# Substitutions in a nanobody against a ferritin/DPS domain-containing protein

The target was a ferritin/DPS domain-containing protein from unclassified Candidatus Gracilibacteria.

Target sequence: MQTLNRLNHIIADMTVLAQKTRLCHWNVEGPGFLDYHEFFGELYDFFSDEVDEFAERIRALNAYPVATYAKMLEISHFKEEETIPSSKMVAVLLEDIETMANEIRSWIPDEDDAITQDMYIGLVTTLDKKVWMLRAMTKPGVQ

Starting nanobody, numbered sequentially: EVQLVESGGGLVQAGGSLRLSCVASGIDVDDASLAWYRQPPGNERDWVATIGIYNTVYADSVKGRFTVSRDNAKNTLYLQMNSLEPEDTATYYCWDNLDSIWGQGTLVTVSS

Backbone model:
Amino acid sequence: MQTLNRLNHIIADMTVLAQKTRLCHWNVEGPGFLDYHEFFGELYDFFSDEVDEFAERIRALNAYPVATYAKMLEISHFKEEETIPSSKMVAVLLEDIETMANEIRSWIPDEDDAITQDMYIGLVTTLDKKVWMLRAMTKPGVQ
Amino acid sequence: EVQLVESGGGLVQAGGSLRLSCVASGIDVDDASLAWYRQPPGNERDWVATIGIYNTVYADSVKGRFTVSRDNAKNTLYLQMNSLEPEDTATYYCWDNLDSIWGQGTLVTVSS
């Protein structure tokens, strides 16, 4: 069922991104540390919470969600990172989150299950906000 | 400053192929997060594919038919479009995610 495959893809992507943002939260250094540390912390919590929401949607559809990290890594487009330099953390997350938002947005027009379609719209709405915030962080500030 | 210039658009019959180019200046395509979008006549701009630093991902509507690639020597991003359908008719844009820069677009018309 295409709907179930897409929901599992979201779960896998968000699981990989939760860990990637957790890595950023742990390891960020330099000017602005407290702001970045807090933002990355909130971001990985967001991904973790959304995994639960989408897994429960699969259960409500009388199916079982993907449950192992090995299978999630096979499904996800996103690569794990052992290290990310602090200067690259925002750029890495911006690309990943914008890519995920674009892919999910492209599913909205042909999702036949109205409740799942609404969940896609809600997630993309929030992801677009994260993209805006991350992109703003890449700009030179007021000096 | 970053500039992106698309080219290679034109009229092509359904089932045909076309390769679009996006020549970059002010950035290295090897280090850039780039994407292709398209705007069908009278519609919003739709994402086609990302060729980023870390990801290469395609919209479902083009998977298996379109391929993105880079040529670092020419500082150029390519979109190879095969098995074209009339629904692929659009202005195609190159996008630089990190710099928030669009190209000017190149028109592709697919006739039935």
């Amino acid at each position: 069922m295409q709907t179930l495959n897409r929901l599992n893809h979201i779960i896998a992507d968000m699981t990989v991104l939760a860990q990637k943002t957790r890595l950023c939260h742990w390891n960020v250094e330099g000017p602005g540390f407290l702001d970045y540390h807090e933002f990355f912390g909130e971001l990985y919590d967001f991904f973790s919470d959304e995994v639960d929401e989408f897994a429960e949607r699969i259960r409500a559809l009388n199916a079982y969600p993907v449950a192992t990290y090995a299978k999630m890594l096979e499904i996800s487009h996103f690569k794990e990172e052992e290290t990310i330099p602090s200067s690259k953390m925002v750029a890495v997350l911006l690309e990943d989150i914008e890519t995920m938002a674009n892919e999910i947005r492209s599913w909205i027009p042909d999702e036949d299950d109205a409740i799942t379609q609404d969940m896609y719209i809600g997630l993309v709405t929030t992801l677009d906000k994260k993209v805006w915030m991350l992109r703003a962080m890449t700009k030179p500030g007021v000096q | 400053e970053v500039q992106l210039v698309e080219s290679g658009g034109g009229l092509v019959q359904a089932g045909g192929s076309l390769r679009l180019s996006c020549v970059a200046s002010g950035i290295d395509v090897d280090d850039a997060s780039l994407a292709w979008y398209r705007q069908p006549p009278g519609n919003e701009r739709d994402w086609v594919a990302t060729i980023g630093i870390y990801n290469t991902v395609y919209a479902d509507s083009v998977k298996g038919r379109f391929t993105v690639s880079r040529d670092n020597a020419k500082n150029t991003l390519y979109l190879q479009m095969n098995s074209l359908e009339p629904e692929d008719t659009a202005t195609y844009y190159c996008w630089d995610n990190l710099d928030s820069i669009w190209g000017q677009g190149t028109l592709v018309t697919v006739s039935s």

All structures and binding changes were computed predictions, not laboratory measurements.

## N55S

N55, in the binder's CDR2, packed on target F78 and hydrogen-bonded to target E95 and D96. The N55S variant was predicted to bind far more weakly than its parent, the starting sequence. No reliable complex emerged, possibly because serine was too short to keep those contacts.

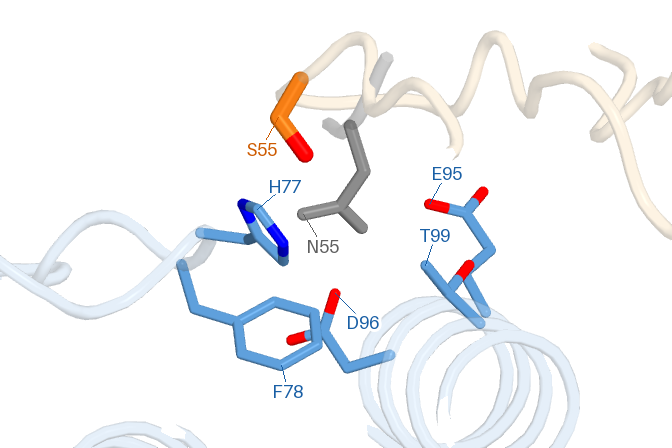
N55S near target F78, E95 and D96, with old side chains gray, new ones orange and target residues blue. These views use one predicted model apiece and draw its polar contacts as dashes; some don't hold up in repeat predictions, and the text doesn't count them.

## S33D, G52R, I53L and D99S

Binder S33 and the I53 backbone hydrogen-bonded to target E95, which G52 grazed, while the D99 backbone bonded to target K139. These substitutions were expected to lower affinity sharply. The model could not place the variant reliably; aspartate beside target E95 may have been repelled.

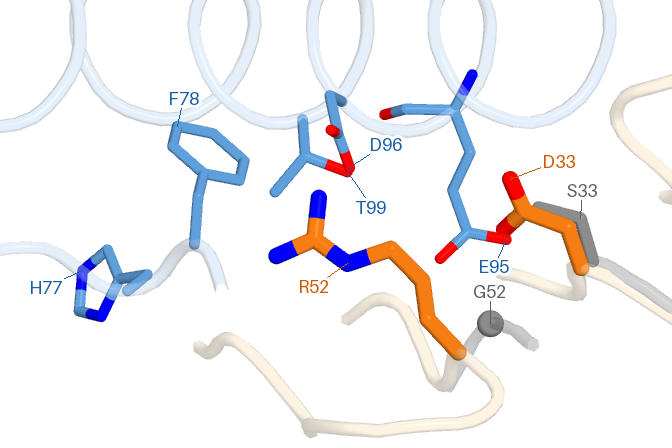
G52R and S33D overlaid on the parent pose near target E95 and D96.

## G52Q and S100K

Binder G52 lay at the edge of target E95, and S100 hydrogen-bonded to target R135. With G52Q and S100K, the parent remained by far the better predicted binder. The variant's position was unresolved. Glutamine may have crowded CDR2, or lysine repelled target R135.

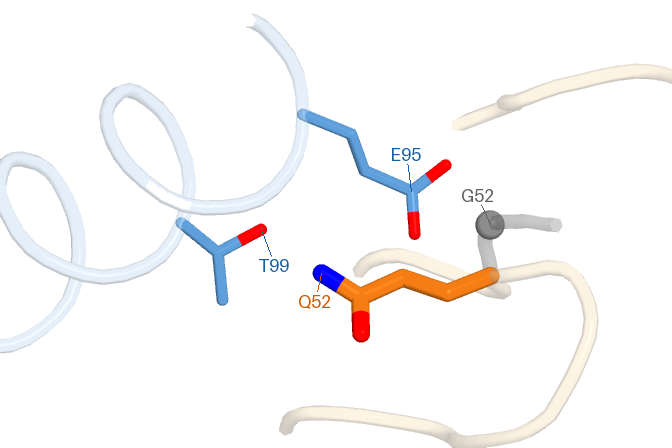
G52Q overlaid on the parent pose near target E95 and T99.

## G52P, I53V, Y54Q and N55L

All four binder residues touched target E95, with Y54 also packing on target V92 and N55 reaching target F78 and D96. Once they were replaced, predicted binding became much weaker. No dependable pose was found, perhaps because the loop's shape and polar contacts changed together.

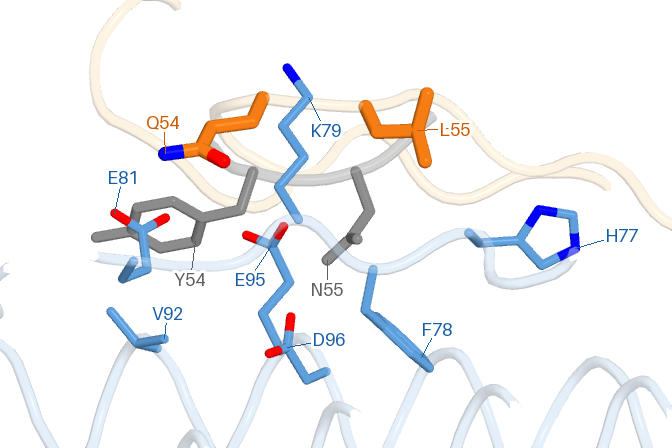
N55L and Y54Q overlaid on the parent pose near target F78, V92 and E95.

## S33N and V57W

Binder S33 hydrogen-bonded to target E95, and V57 rested on target H77 and T99. According to the prediction, this variant bound far worse than the parent. Its placement was uncertain, and either larger side chain might have lacked room.

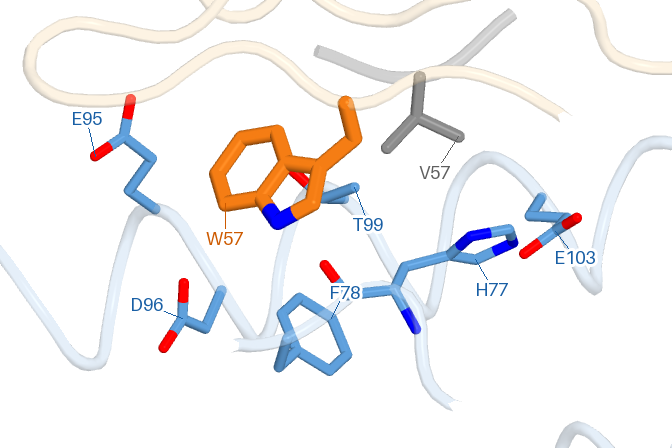
V57W near target H77 and T99.

## G52S, N55I, V57I and D99T

Binder G52, N55 and V57 faced the target patch spanning H77, F78, E95, D96 and T99, while the D99 backbone held target K139. The variant was a much weaker predicted binder. It gave no trustworthy complex; isoleucine's inability to form the side-chain hydrogen bonds of N55 may have contributed.

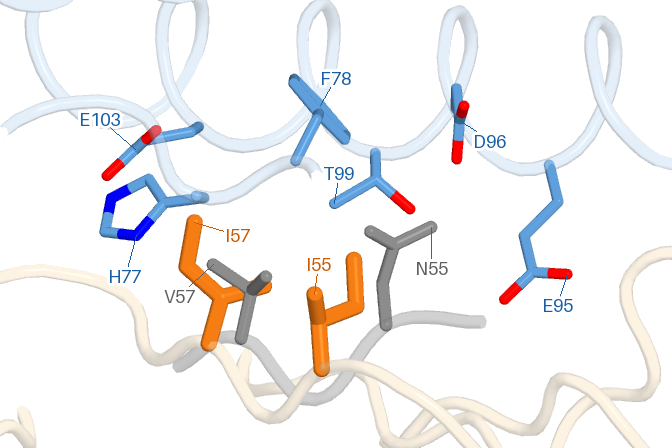
N55I and V57I near target H77, F78, E95 and D96.

## T50K, I53L, Y54D and N97R

Binder T50 brushed target T99, I53 and Y54 contacted target E95, and N97 hydrogen-bonded to target E98 and R135. The substitutions were expected to reduce affinity greatly. No pose was convincing. Aspartate near target E95 and arginine near target R135 could each have introduced repulsion.

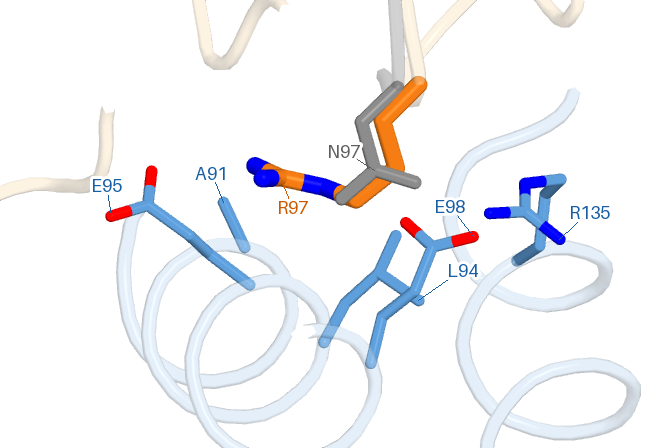
N97R overlaid on the parent pose near target L94, E98 and R135.

## S33R, I53L, L98I and S100P

Binder S33 and I53 bonded to target E95, L98 packed on target A91, and S100 bonded to target R135. With these substitutions, the parent was still the far better binder in the model. The variant could not be positioned reliably, possibly because arginine crowded the interface or proline distorted CDR3.

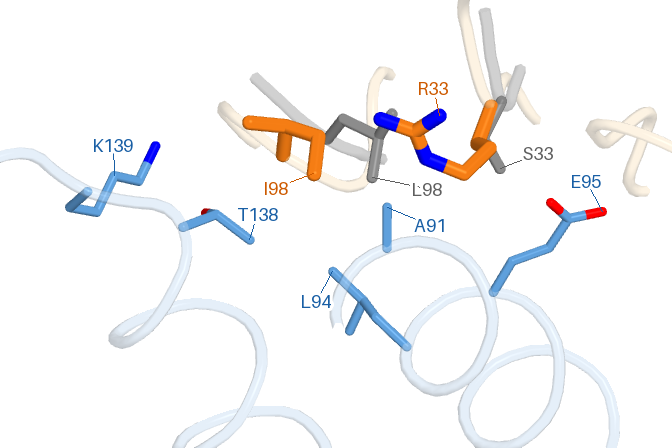
L98I and S33R near target A91, L94 and E95.

## N97I

N97, in the binder's CDR3, hydrogen-bonded to target E98 and R135. Once N97I was introduced, the nanobody became a far tighter predicted binder, and this variant became the parent sequence.

Isoleucine kept the backbone bond to target R135 and packed on target L94, suggesting that nonpolar contact was worth more here than the asparagine's hydrogen bonds. Elsewhere, binder T50 and W47 engaged target T99, while binder D60 lost its salt bridge to target R6.

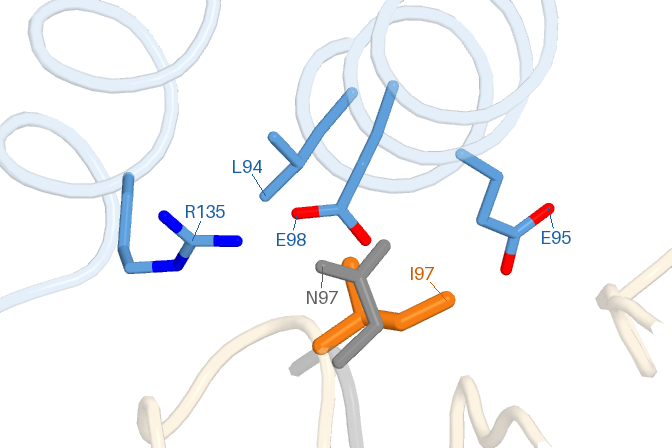
N97I near target L94, E98 and R135.

## Y54R and S100G

In the new parent, binder Y54 packed on target E81 and V92, and S100 hydrogen-bonded to target R135. According to the prediction, the variant bound better, and both substitutions were carried forward.

R54 retained the packing and added a salt bridge to target E81. G100 only skimmed target R135 and K139, but the binder's L98 backbone gained a bond to target T138. Charge pairing or a more flexible CDR3 could have helped; neither substitution was tested alone.

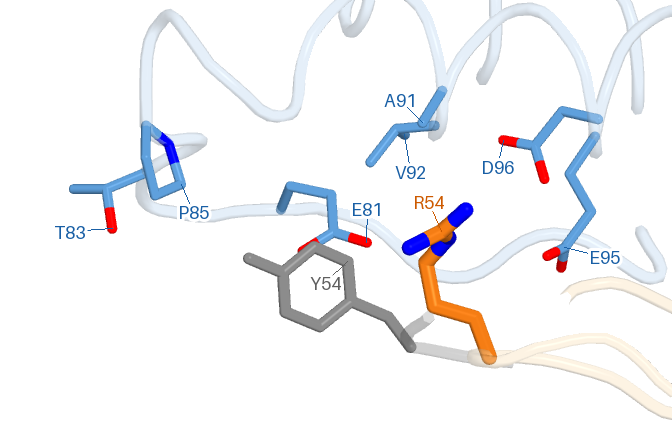
Y54R near target E81 and V92.

## R54E, N55L, I97L and G100D

Binder R54 paired with target E81, N55 packed on target F78, I97 packed on target L94 and E98, and G100 lay near target R135. The variant was computed to be a far weaker binder. No reliable pose remained, and reversing the charge opposite target E81 was one plausible cause.

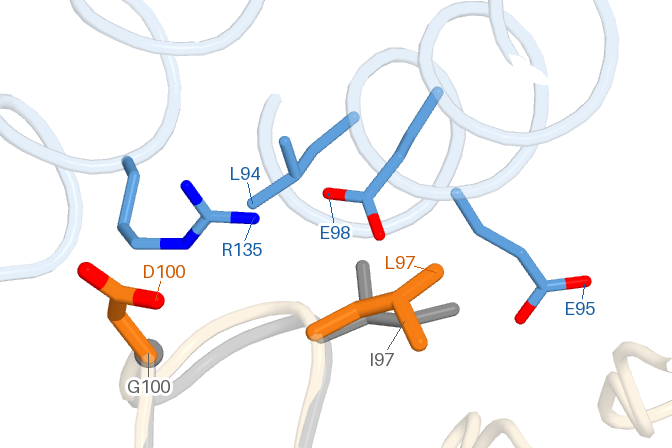
I97L and G100D overlaid on the parent pose near target L94 and R135.

## T50L, G52N, W95Q and G100E

Binder W95 hydrogen-bonded to target E98 and packed on target R135, whereas T50, G52 and G100 made only marginal contact. These substitutions were expected to lower affinity substantially. The complex was unresolved, leaving the cause unclear, although replacing two glycines may have strained the loops.

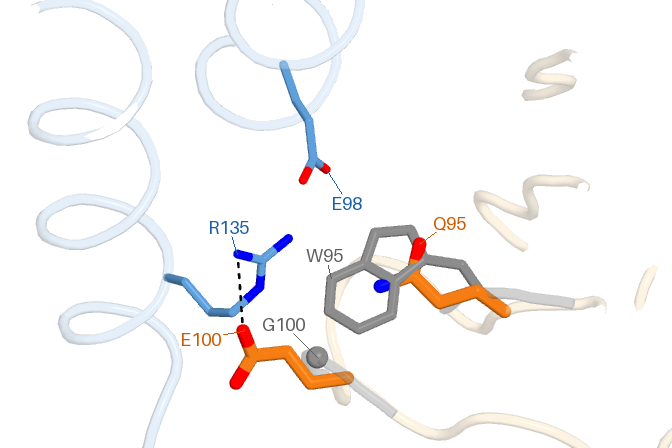
G100E and W95Q near target E98 and R135.

## L98E

Binder L98 packed on target A91 and L94 and bonded to target T138 through its backbone. The L98E variant roughly matched the parent in predicted binding and was not retained. Glutamate kept the backbone bond and packed on target T138 instead, while binder N55 regained bonds to target E95. The leucine's packing thus appeared replaceable.

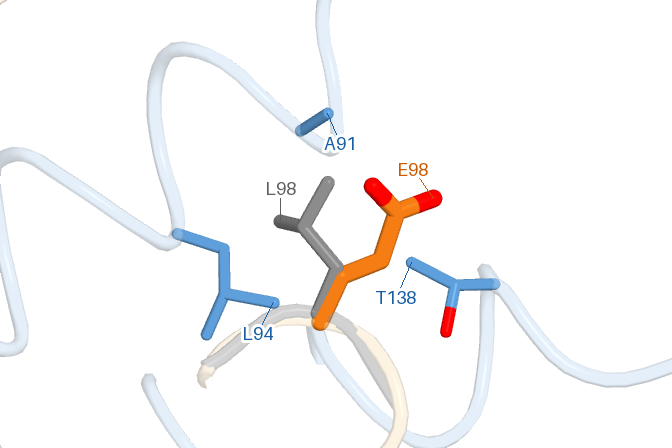
L98E near target A91, L94 and T138.

## I53L, N55Y, W95K and L98E

The binder's I53 backbone bonded to target E95, N55 packed on target F78, W95 contacted target E98 and R135, and L98 touched target A91, L94 and T138. Once all four were replaced, predicted binding became tighter, and the variant became the parent sequence.

Y55 packed on target F78, E95 and T99 and hydrogen-bonded to target E95 and D96. K95 formed a salt bridge with target E98, despite lying near the positive target R135. Binder L53 and E98 kept their backbone bonds. Because L98E alone had been neutral, the tyrosine and lysine contacts were plausible sources of the gain, though neither was isolated.

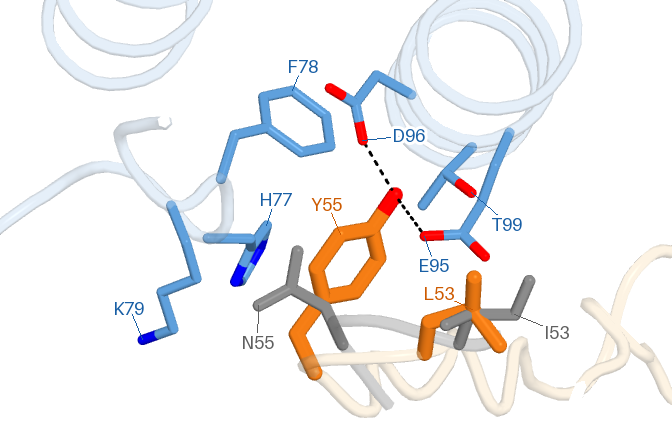
N55Y and I53L near target F78, E95, D96 and T99.

## S33L, Y55W, D99N and G100D

Binder S33 and Y55 hydrogen-bonded to target E95, the D99 backbone held target K139, and G100 grazed target R135. According to the prediction, the variant bound far worse. It had no dependable pose, perhaps because both hydroxyl groups facing target E95 were removed.

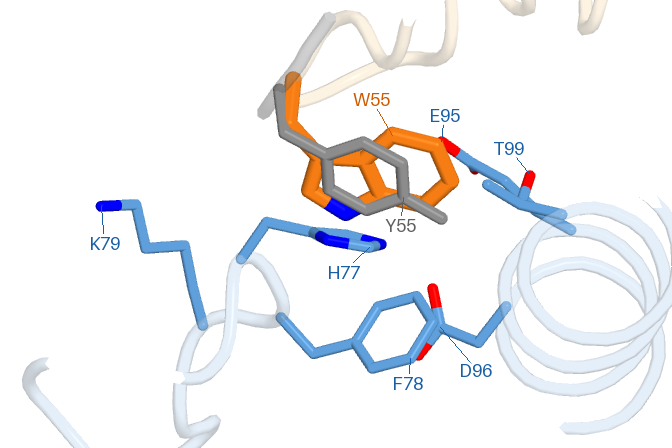
Y55W near target F78, E95 and D96.

## Y55F, K95F, I97T and E98D

Binder Y55 bonded to target E95 and D96, K95 paired with target E98, I97 packed on target L94, and binder E98 rested on target T138. The variant was much the weaker predicted binder.

F55 still packed but made no hydrogen bonds, F95 lost the salt bridge, and T97 and D98 kept only backbone bonds. These losses probably acted together.

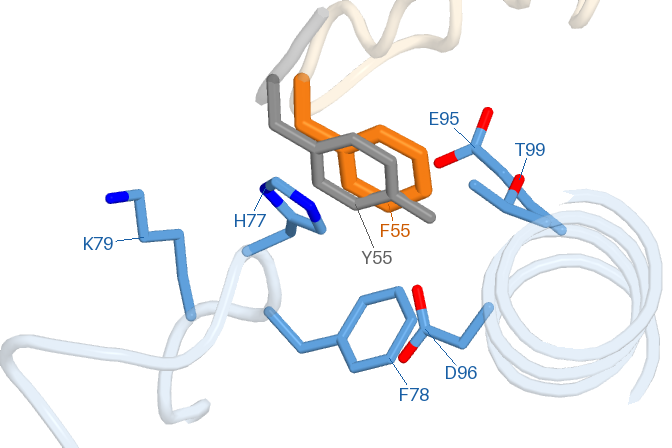
Y55F near target F78, E95, D96 and T99.

## G100K

Binder G100 made only slight contact with target R135. G100K was expected to lower affinity, and the parent was kept. Lysine packed against the like-charged target R135, and CDR3 lost contacts with target L94, T138 and K139, suggesting that repulsion or bulk had displaced the loop.

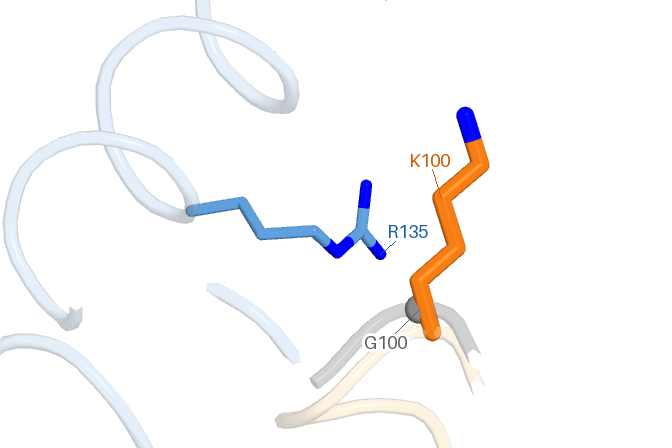
G100K near target R135.

## Final design and target preferences

The best design carried I53L, Y54R, N55Y, W95K, I97I's isoleucine from N97I, L98E and S100G. It had a confidently modelled interface and was predicted to bind far better than the starting nanobody.

Final sequence: EVQLVESGGGLVQAGGSLRLSCVASGIDVDDASLAWYRQPPGNERDWVATIGLRYTVYADSVKGRFTVSRDNAKNTLYLQMNSLEPEDTATYYCKDIEDGIWGQGTLVTVSS

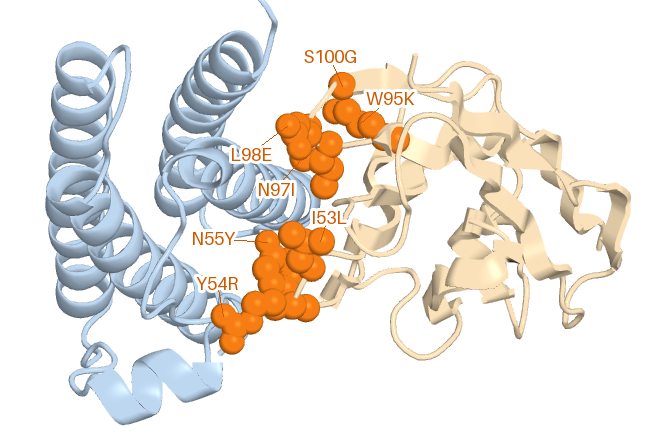
The final complex, with the target pale blue, the binder pale orange and substituted side chains as orange spheres.

The predictions most clearly favored isoleucine at binder position 97, packed on target L94. With evidence only from combined substitutions, they also favored positive side chains at binder 54 and 95, opposite target E81 and E98, and tyrosine at 55, which both packed on target F78 and hydrogen-bonded to target E95 and D96. Binder S33 and the backbone at 53 completed the bonding around target E95, while the backbone at 97 to 99 held target R135, T138 and K139. Binder 98 accepted leucine or glutamate. Framework Y37, W47 and D60 contacted target N102, E103 and R6, respectively, and binder V57 packed on target H77 and T99.

The predictions disfavored serine at binder 55 and lysine at 100, beside target R135. Every variant that replaced binder S33 or G52 also fared poorly, so keeping these small residues appeared prudent, although neither was changed alone.